A helical minibinder against cyanate hydratase

The surface covered on cyanate hydratase from Tylenchina is made of several helical segments and the loops beside them. It combines a nonpolar patch with aromatic side chains, a glutamine, a glutamate and several basic residues.

Target sequence: MTREEVTEKIRVGKVRNGLSWVSIAEKIGKSPEWTTAACLGQFPFSKEEAEKLGELFNLTNEDVAWLQVIPYRNVKHTVPEDPTLYRLHE

Starting binder, 93 residues: SKDEEIKQALEHMRNNIRDIIEELRERLKKKGGKNSPKEIKEDEEFVDDFKEILDLFKNDKDLPEEFKPQVKEIEPLYEELVELVKKLKALAS

In silico complex, binder last:
């Protein structure tokens, strides 16, 4: 089981249940833009957010744990940590 | 805050799409027509996912004005991403 497999469960569940990203965002208390990005693997969810998604999409406890992790393909580039634009993570 | 969430998402999207574009350019140069069907499928999924997120930003009538230039900056990057994936797919067939 990987974080990407859980993302696919959310994609399928959204379509099957006719849900909008706005309605999902309301469930977890975040903006629609952030929610969509995070659901598609751009950000980890908090435990509370992941649990609400687990209820909404009937996810397992393992799935909920994976929602709290960032997929590796989306983690390798971050904003600079130094205001002078020095890059520390390369 | 809602504005910080939006800022975070935009900055991540911009950095991520630039990173993927560089990856795809490298794959065009090094692999030519040797990209696997799995790699192409992953590229197409990224394109589709990115468009879904980008469309939310573009259609958000309440998006703070300070973020609109960043959305406009990303639009041509998305067009380049789509063209790169088309080239990789054509070479893989």
């Amino acid at each position: 089981m990987t974080r990407e497999e859980v993302t696919e469960k959310i994609r399928v569940g959204k379509v099957r249940n006719g849900l909008s990203w706005v309605s999902i965002a309301e469930k977890i208390g975040k903006s629609p833009e952030w929610t969509t990005a995070a659901c598609l693997g751009q950000f980890p969810f908090s435990k509370e957010e992941a649990e609400k998604l687990g209820e909404l999409f009937n996810l397992t406890n393992e799935d909920v744990a994976w929602l709290q992790v960032i997929p590796y393909r989306n983690v390798k580039h971050t904003v600079p940590e130094d205001p002078t634009l020095y890059r520390l993570h390369e | 805050s809602k504005d910080e969430e939006i800022k975070q998402a935009l900055e991540h999207m911009r950095n991520n799409i630039r990173d993927i574009i560089e990856e795809l350019r490298e794959r065009l140069k090094k692999k030519g027509g040797k990209n696997s069907p799995k790699e192409i499928k992953e590229d197409e999924e990224f394109v589709d996912d990115f468009k879904e997120i980008l469309d939310l930003f573009k259609n958000d009538k309440d998006l703070p004005e300070e973020f609109k230039p960043q959305v406009k900056e990303i639009e041509p990057l998305y067009e380049e991403l789509v063209e790169l994936v088309k080239k990789l797919k054509a070479l893989a067939s």

Every structure here was predicted, and every judgment of binding was drawn from those models without measurement.

The binder began with two helices against the target. On helix 1, E5 engaged target K30, S31 and W34, Q8 and H12 lay against target F43, H12 and N16 hydrogen-bonded to target Q42, and E23 paired with target R73. On helix 2, I53 covered the nonpolar patch of target T36, A37 and L40, while D49 and E52 paired with target R11 and K14, respectively. Each trial mutated the running best, initially this design.

Trial 1 was E23S, and its predicted interface was likely worse than that of the running best. Serine lacks both the charge and the reach that let the helix 1 glutamate form a salt bridge with target R73. Losing that bridge is a plausible cause, but the variant could not be placed reliably on the target. E23 stayed.

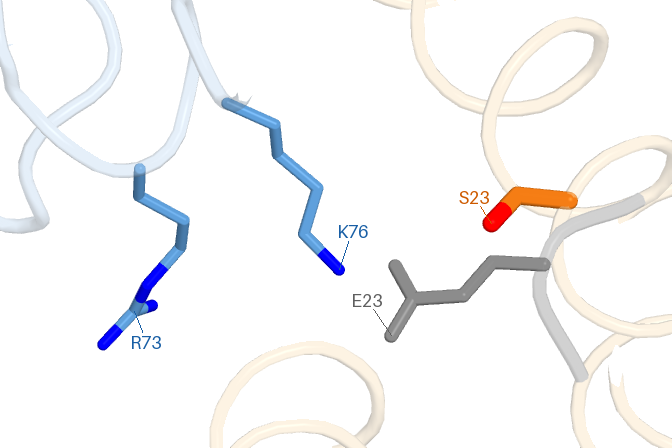
E23S beside target R73 and K76, with the old side chain gray, the new one orange and target residues blue. Throughout, dashed lines are the polar contacts of just the one model drawn; the text follows the consensus of the predictions, so the two can differ.

With N16R in trial 2, predicted affinity probably rose far above the running best. Arginine kept the asparagine's hydrogen bonds to target Q42 and N74, added one to the backbone of target R73, and rested against N74. Its greater reach apparently outweighed the nearby positive charge of R73. Binder I6 and M13 also gained contact with target E33 and Q42, respectively, while binder A9 eased off target F43. N16R was carried forward.

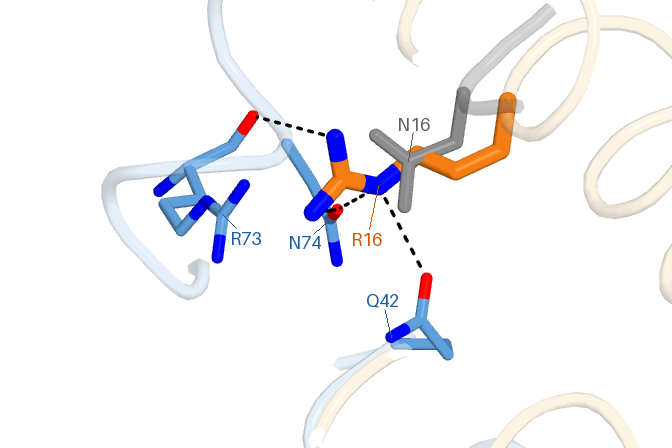
N16R with target Q42, R73 and N74.

Trial 3 evaluated F57Y, and this binder was expected to bind far more weakly than the running best. Either ring on helix 2 lay against target E33, but with tyrosine the binder shifted, and its E5 and Q8 lost hydrogen bonds to target S31 and W34, respectively. The extra hydroxyl may not fit without disturbing the neighbouring helix. F57 stayed.

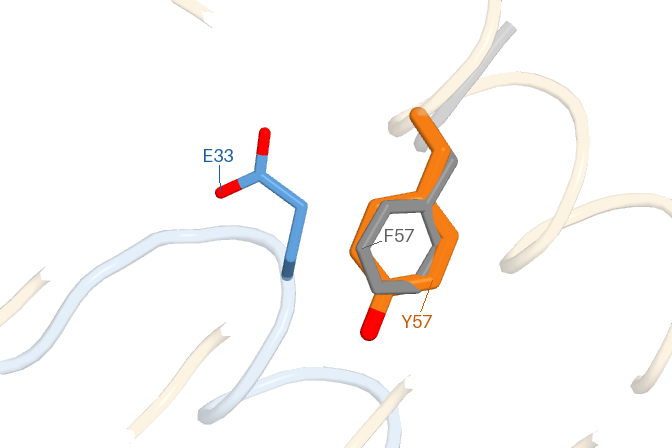
F57Y beside target E33.

For H12F/I20V/E42W/D60Y in trial 4, the computed verdict was a large loss. Binder H12 had hydrogen-bonded to target Q42, I20 and E42 had only grazed target R73, and loop residue D60 had sat against the like charge of target E33. The variant had no dependable placement and was dropped. Phenylalanine cannot supply the histidine's hydrogen bond, but any of the four mutations could have contributed.

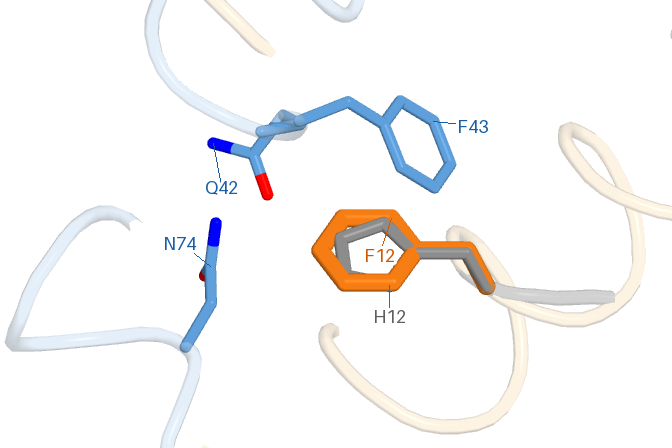
H12F with target Q42, F43 and N74, the variant overlaid on the earlier design's pose.

Trial 5 made H12N alone, and the modelled interface was likely far worse than the running best's. Asparagine still touched target F43 but neither bonded to nor packed against target Q42. The loosening spread along helix 1, where I6 and M13 lost their packing and Q8 lost its hydrogen bond to target W34. Polarity alone seemed insufficient without the histidine ring's reach and shape, and H12 was retained.

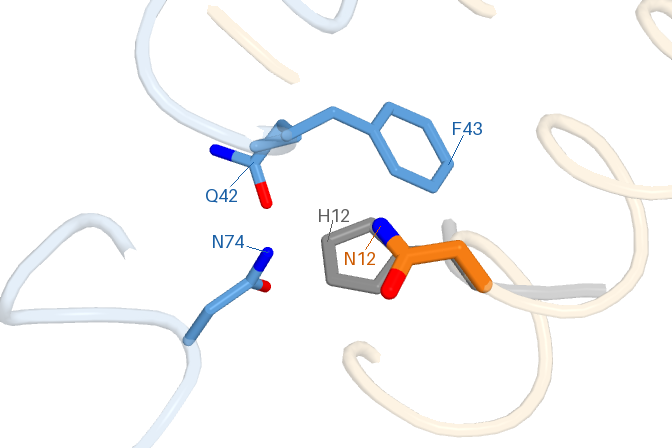
H12N with target Q42, F43 and N74.

In trial 6, the E5Q variant's predicted affinity probably stayed level with the running best. Glutamine gave up the salt bridge to target K30 and one hydrogen bond to target S31, but still bonded to the S31 backbone and lay against target K30 and W34. Binder I6 also picked up contact with S31. The charge therefore looked dispensable, though the mutation was not adopted.

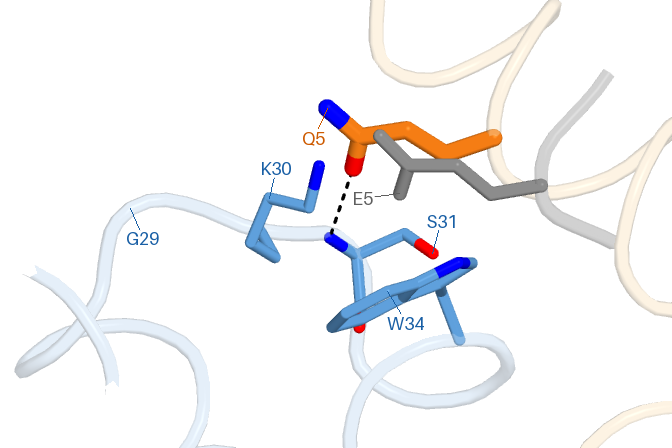
E5Q with target G29, K30, S31 and W34.

Trial 7 tested I6E, giving a binder predicted to hold about as strongly as the running best. A nonpolar contact with target E33 became a close approach of two negative charges. Binder E5 also lost a hydrogen bond to target S31, and binder M13 came away from target Q42. These changes look unfavorable and do not explain the tie. I6 stayed.

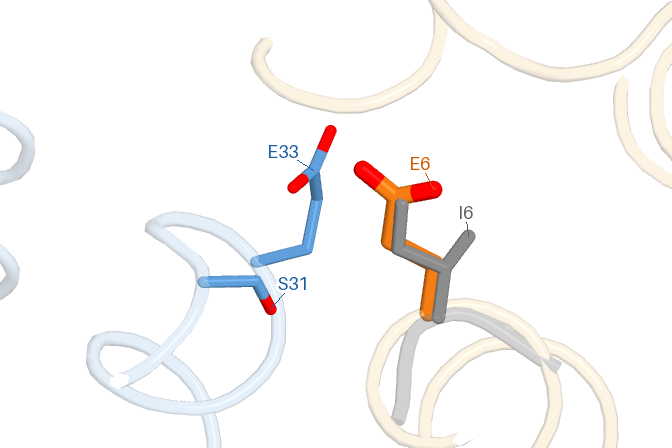
I6E with target S31 and E33, the old binder overlaid on the new pose.

For D62N in trial 8, the computed verdict was roughly neutral. This residue sat in a binder loop and made no lasting contact with the target as either the acid or the amide. Its charge was presumably too far away to matter, and the running best was unchanged.

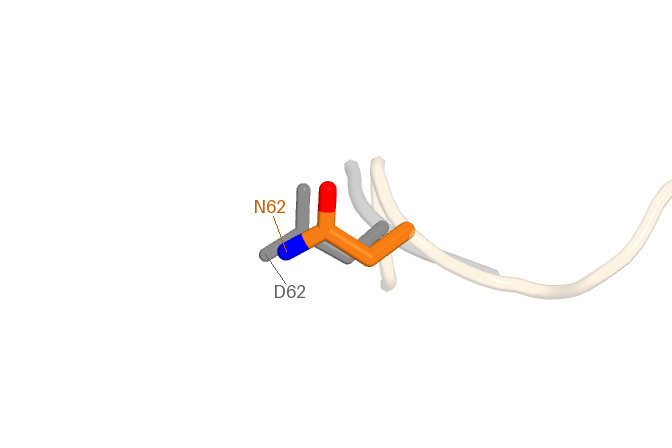
D62N, with no target residue near enough to draw.

Trial 9, R16L, gave a predicted interface likely worse than the running best's. Leucine only brushed target Q42 and R73, and its hydrocarbon side chain could not replace the arginine's hydrogen bonds to target Q42, N74 and the R73 backbone. Binder M13 lost its contact with Q42 as well. This polar stretch seemed to suit a long hydrogen-bond donor, and R16 remained.

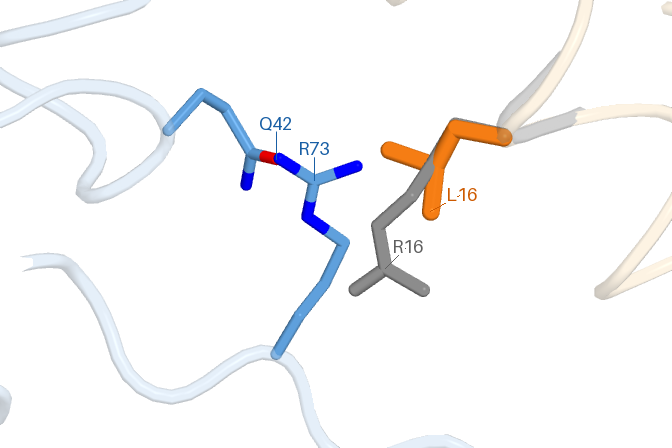
R16L with target Q42 and R73, the old binder overlaid on the new pose.

With I53S in trial 10, predicted affinity probably sank far below the running best. Isoleucine had spanned target T36, A37 and L40 from helix 2, whereas the serine variant found no convincing position on the target. A small polar side chain would leave that patch poorly covered, which suggests that I53 served as a hydrophobic anchor. It was kept.

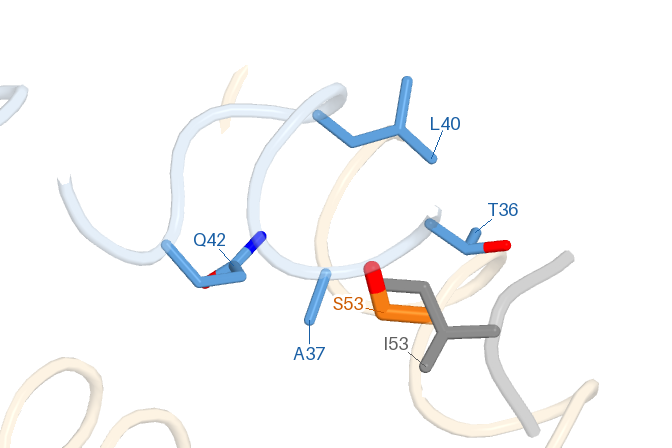
I53S with target T36, A37, L40 and Q42.

Trial 11 evaluated E45Q, and this binder was expected to bind more strongly than the running best. The helix 2 glutamate had made no persistent contact, but glutamine settled against target R11, and the salt bridge from binder E52 to target K14, seen in the starting design, returned. An acid might seem the natural partner for arginine, but perhaps the neutral amide was easier to accommodate a turn from binder D49. E45Q was carried forward.

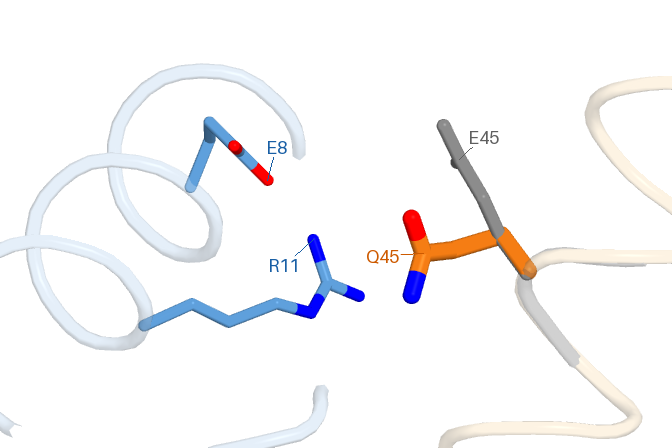
E45Q with target E8 and R11, the old binder overlaid on the new pose.

For R14Y/I20L/F46D/E52A in trial 12, the computed verdict was a gain. On helix 1, position 14 had no stable target contact before or after, and L20 lost the isoleucine's faint touch on target R73. On helix 2, F46 had only skimmed target Q42, whereas D46 formed a salt bridge with target R73. A52 surrendered the glutamate's bridge to target K14 and hydrogen bond to target W21, leaving light contacts with target W21, T36 and L40.

Elsewhere, binder R16 came to rest on target R73 and binder F50 on target Q42. Binder E23 lost its bridge to R73, while binder M13 and I53 lost packing against target Q42 and L40, respectively. The D46 bridge is an attractive explanation, but no variant isolated it. All four mutations were carried forward.

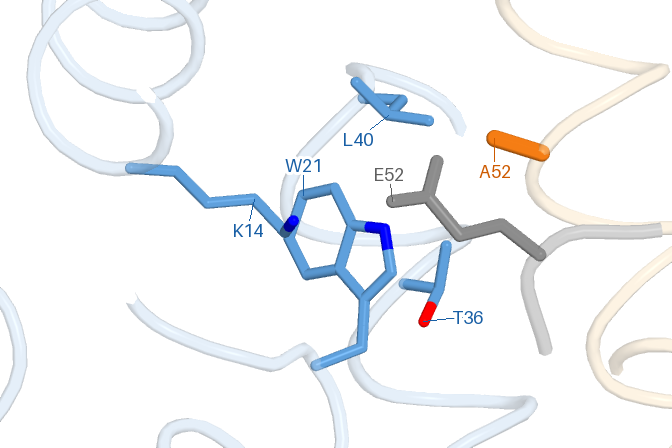
E52A with target K14, W21, T36 and L40.

Trial 13 combined I6N/D19E/F50H/F57R, and the modelled interface was likely far worse than the running best's. Binder N6 and H50 kept only glancing contacts where I6 and F50 had packed against target E33 and Q42. Binder position 19 still just reached target K76, and R57 lay against E33 as phenylalanine had. The binder shifted, and its R16 lost packing against target R73. Reduced packing may have been responsible, though no single mutation could be blamed. None was kept.

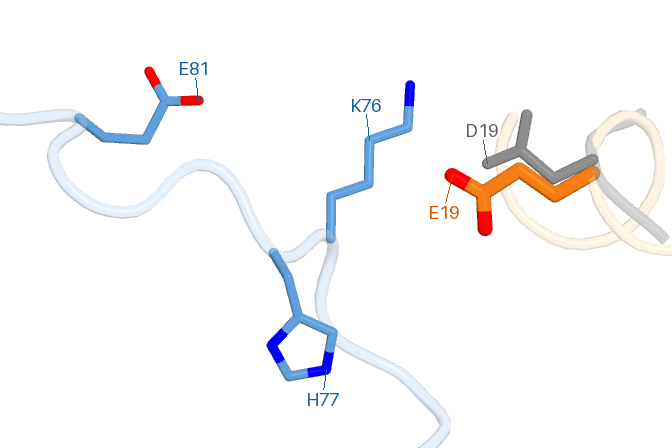
D19E with target K76, H77 and E81.

In trial 14, the Q8R/A9P/F57L/Q70M variant's predicted affinity probably fell below the running best. Binder R8 stayed against target F43 but lacked the glutamine's hydrogen bond to target W34, and binder P9 pressed closer to target E33 and W34 than alanine had. Binder L57 still met E33, while position 70 on helix 3 remained outside the interface.

The binder moved, and its E5 gained a backbone hydrogen bond to target S31 but lost another bond to that serine, its bridge to target K30 and its packing against W34. Proline may have distorted helix 1, although its effect could not be separated from the others. The set was discarded.

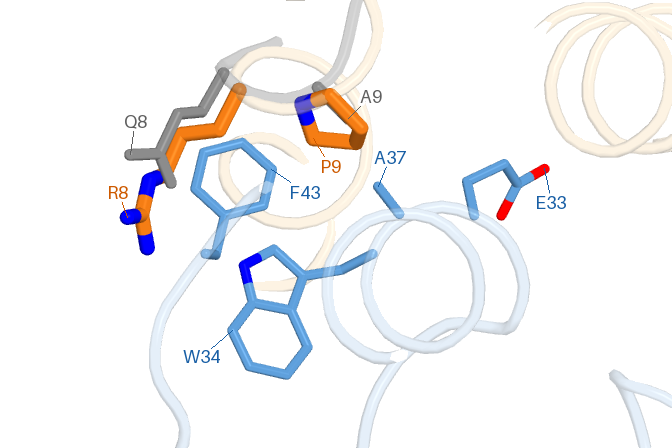
Q8R and A9P with target E33, W34, A37 and F43, the old binder overlaid on the new pose.

Trial 15 tested R18H, and this binder was predicted to bind about as strongly as the running best. Neither side chain made a consistent target contact from this helix 1 position, so the change in length and charge presumably had little to act on. R18 stayed.

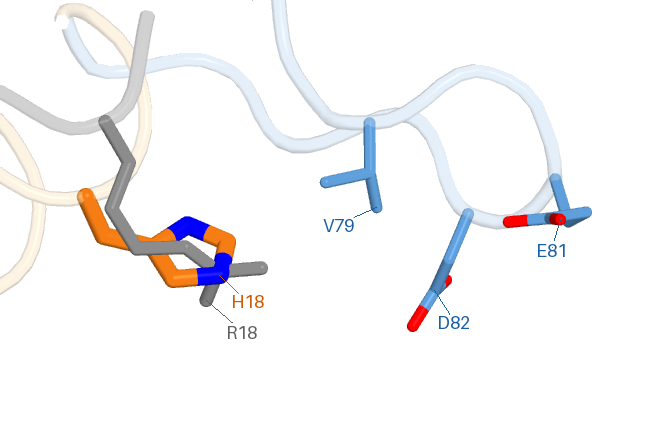
R18H with target V79, E81 and D82.

For A52L in trial 16, the computed verdict was a loss. Leucine packed against target L40, which alanine had scarcely reached. Binder I53 also regained L40, and binder R16 recovered a hydrogen bond to target N74. However, binder E5, I6 and R16 lost packing against target S31, E33 and R73, respectively. A fuller fit on helix 2 may have come at the expense of helix 1, and A52 was retained.

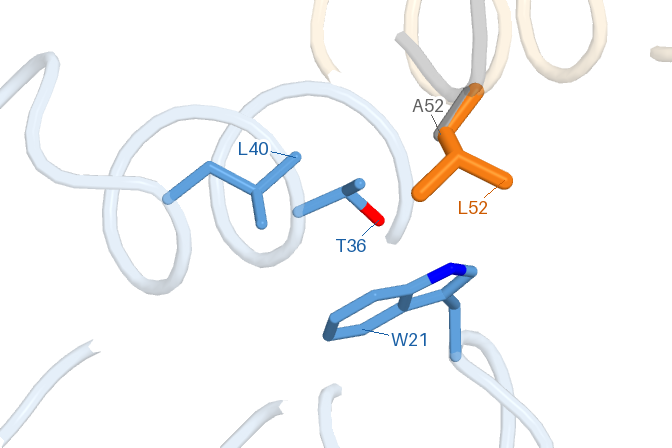
A52L with target W21, T36 and L40.

Trial 17 was I6Y, and its predicted interface was likely on a par with the running best's. Tyrosine lay against target E33 just as isoleucine had, with no new partner for its ring or hydroxyl. Together with I6E, this suggested a tolerant position. The mutation was not adopted.

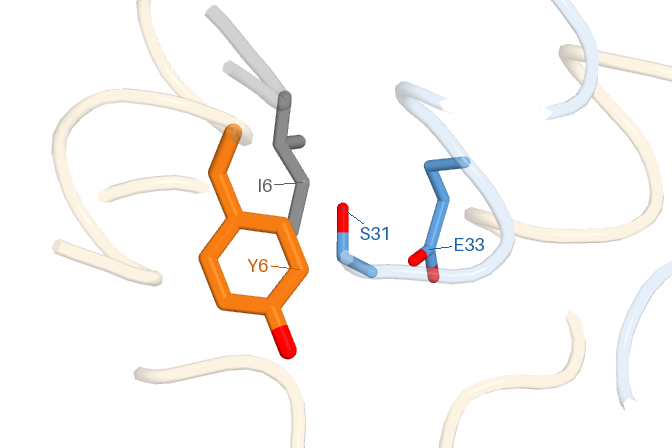
I6Y with target S31 and E33.

The best design overall came from trial 12 and carried R14Y/N16R/I20L/E45Q/F46D/E52A. It was predicted to bind far better than the starting design, and its interface was modelled with confidence.

Final sequence: SKDEEIKQALEHMYNRIRDLIEELRERLKKKGGKNSPKEIKEDEQDVDDFKAILDLFKNDKDLPEEFKPQVKEIEPLYEELVELVKKLKALAS

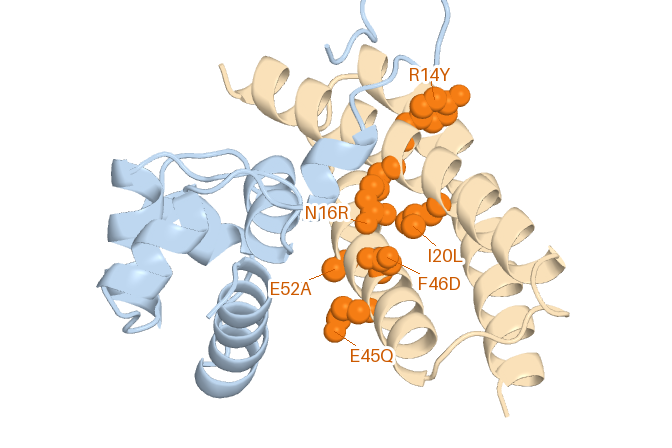
The final complex, with the target pale blue, the binder pale orange and side chains that differ from the start as orange spheres.

On helix 1, the predictions favored side chains that could both pack and hydrogen-bond: histidine at 12 against target Q42 and F43, and arginine at 16 near target R73 and N74. The arginine outperformed asparagine and leucine, although in the final model its steady contact was packing against R73 rather than its earlier hydrogen bonds. Binder E5 and Q8 held the region around target S31 and W34, with glutamine serving about as well at 5.

On helix 2, they favored hydrophobic isoleucine at 53 over target T36 and A37, phenylalanine at 57 against target E33, and neutral glutamine at 45 beside target R11. The best design also placed acids at 46 and 49 opposite target R73 and R11, F50 against target Q42, and L56 against target W21, P32 and T36, though none of these was tested alone.

The models argued against serine at binder position 53, asparagine at 12, leucine at 16, leucine in place of alanine at 52, and serine at 23 while that position bridged to target R73. Every variant that replaced binder F57 shifted the pose and fared worse, though only tyrosine was tried in isolation. Binder positions 6, 18 and 62 accepted their single substitutions with little predicted effect.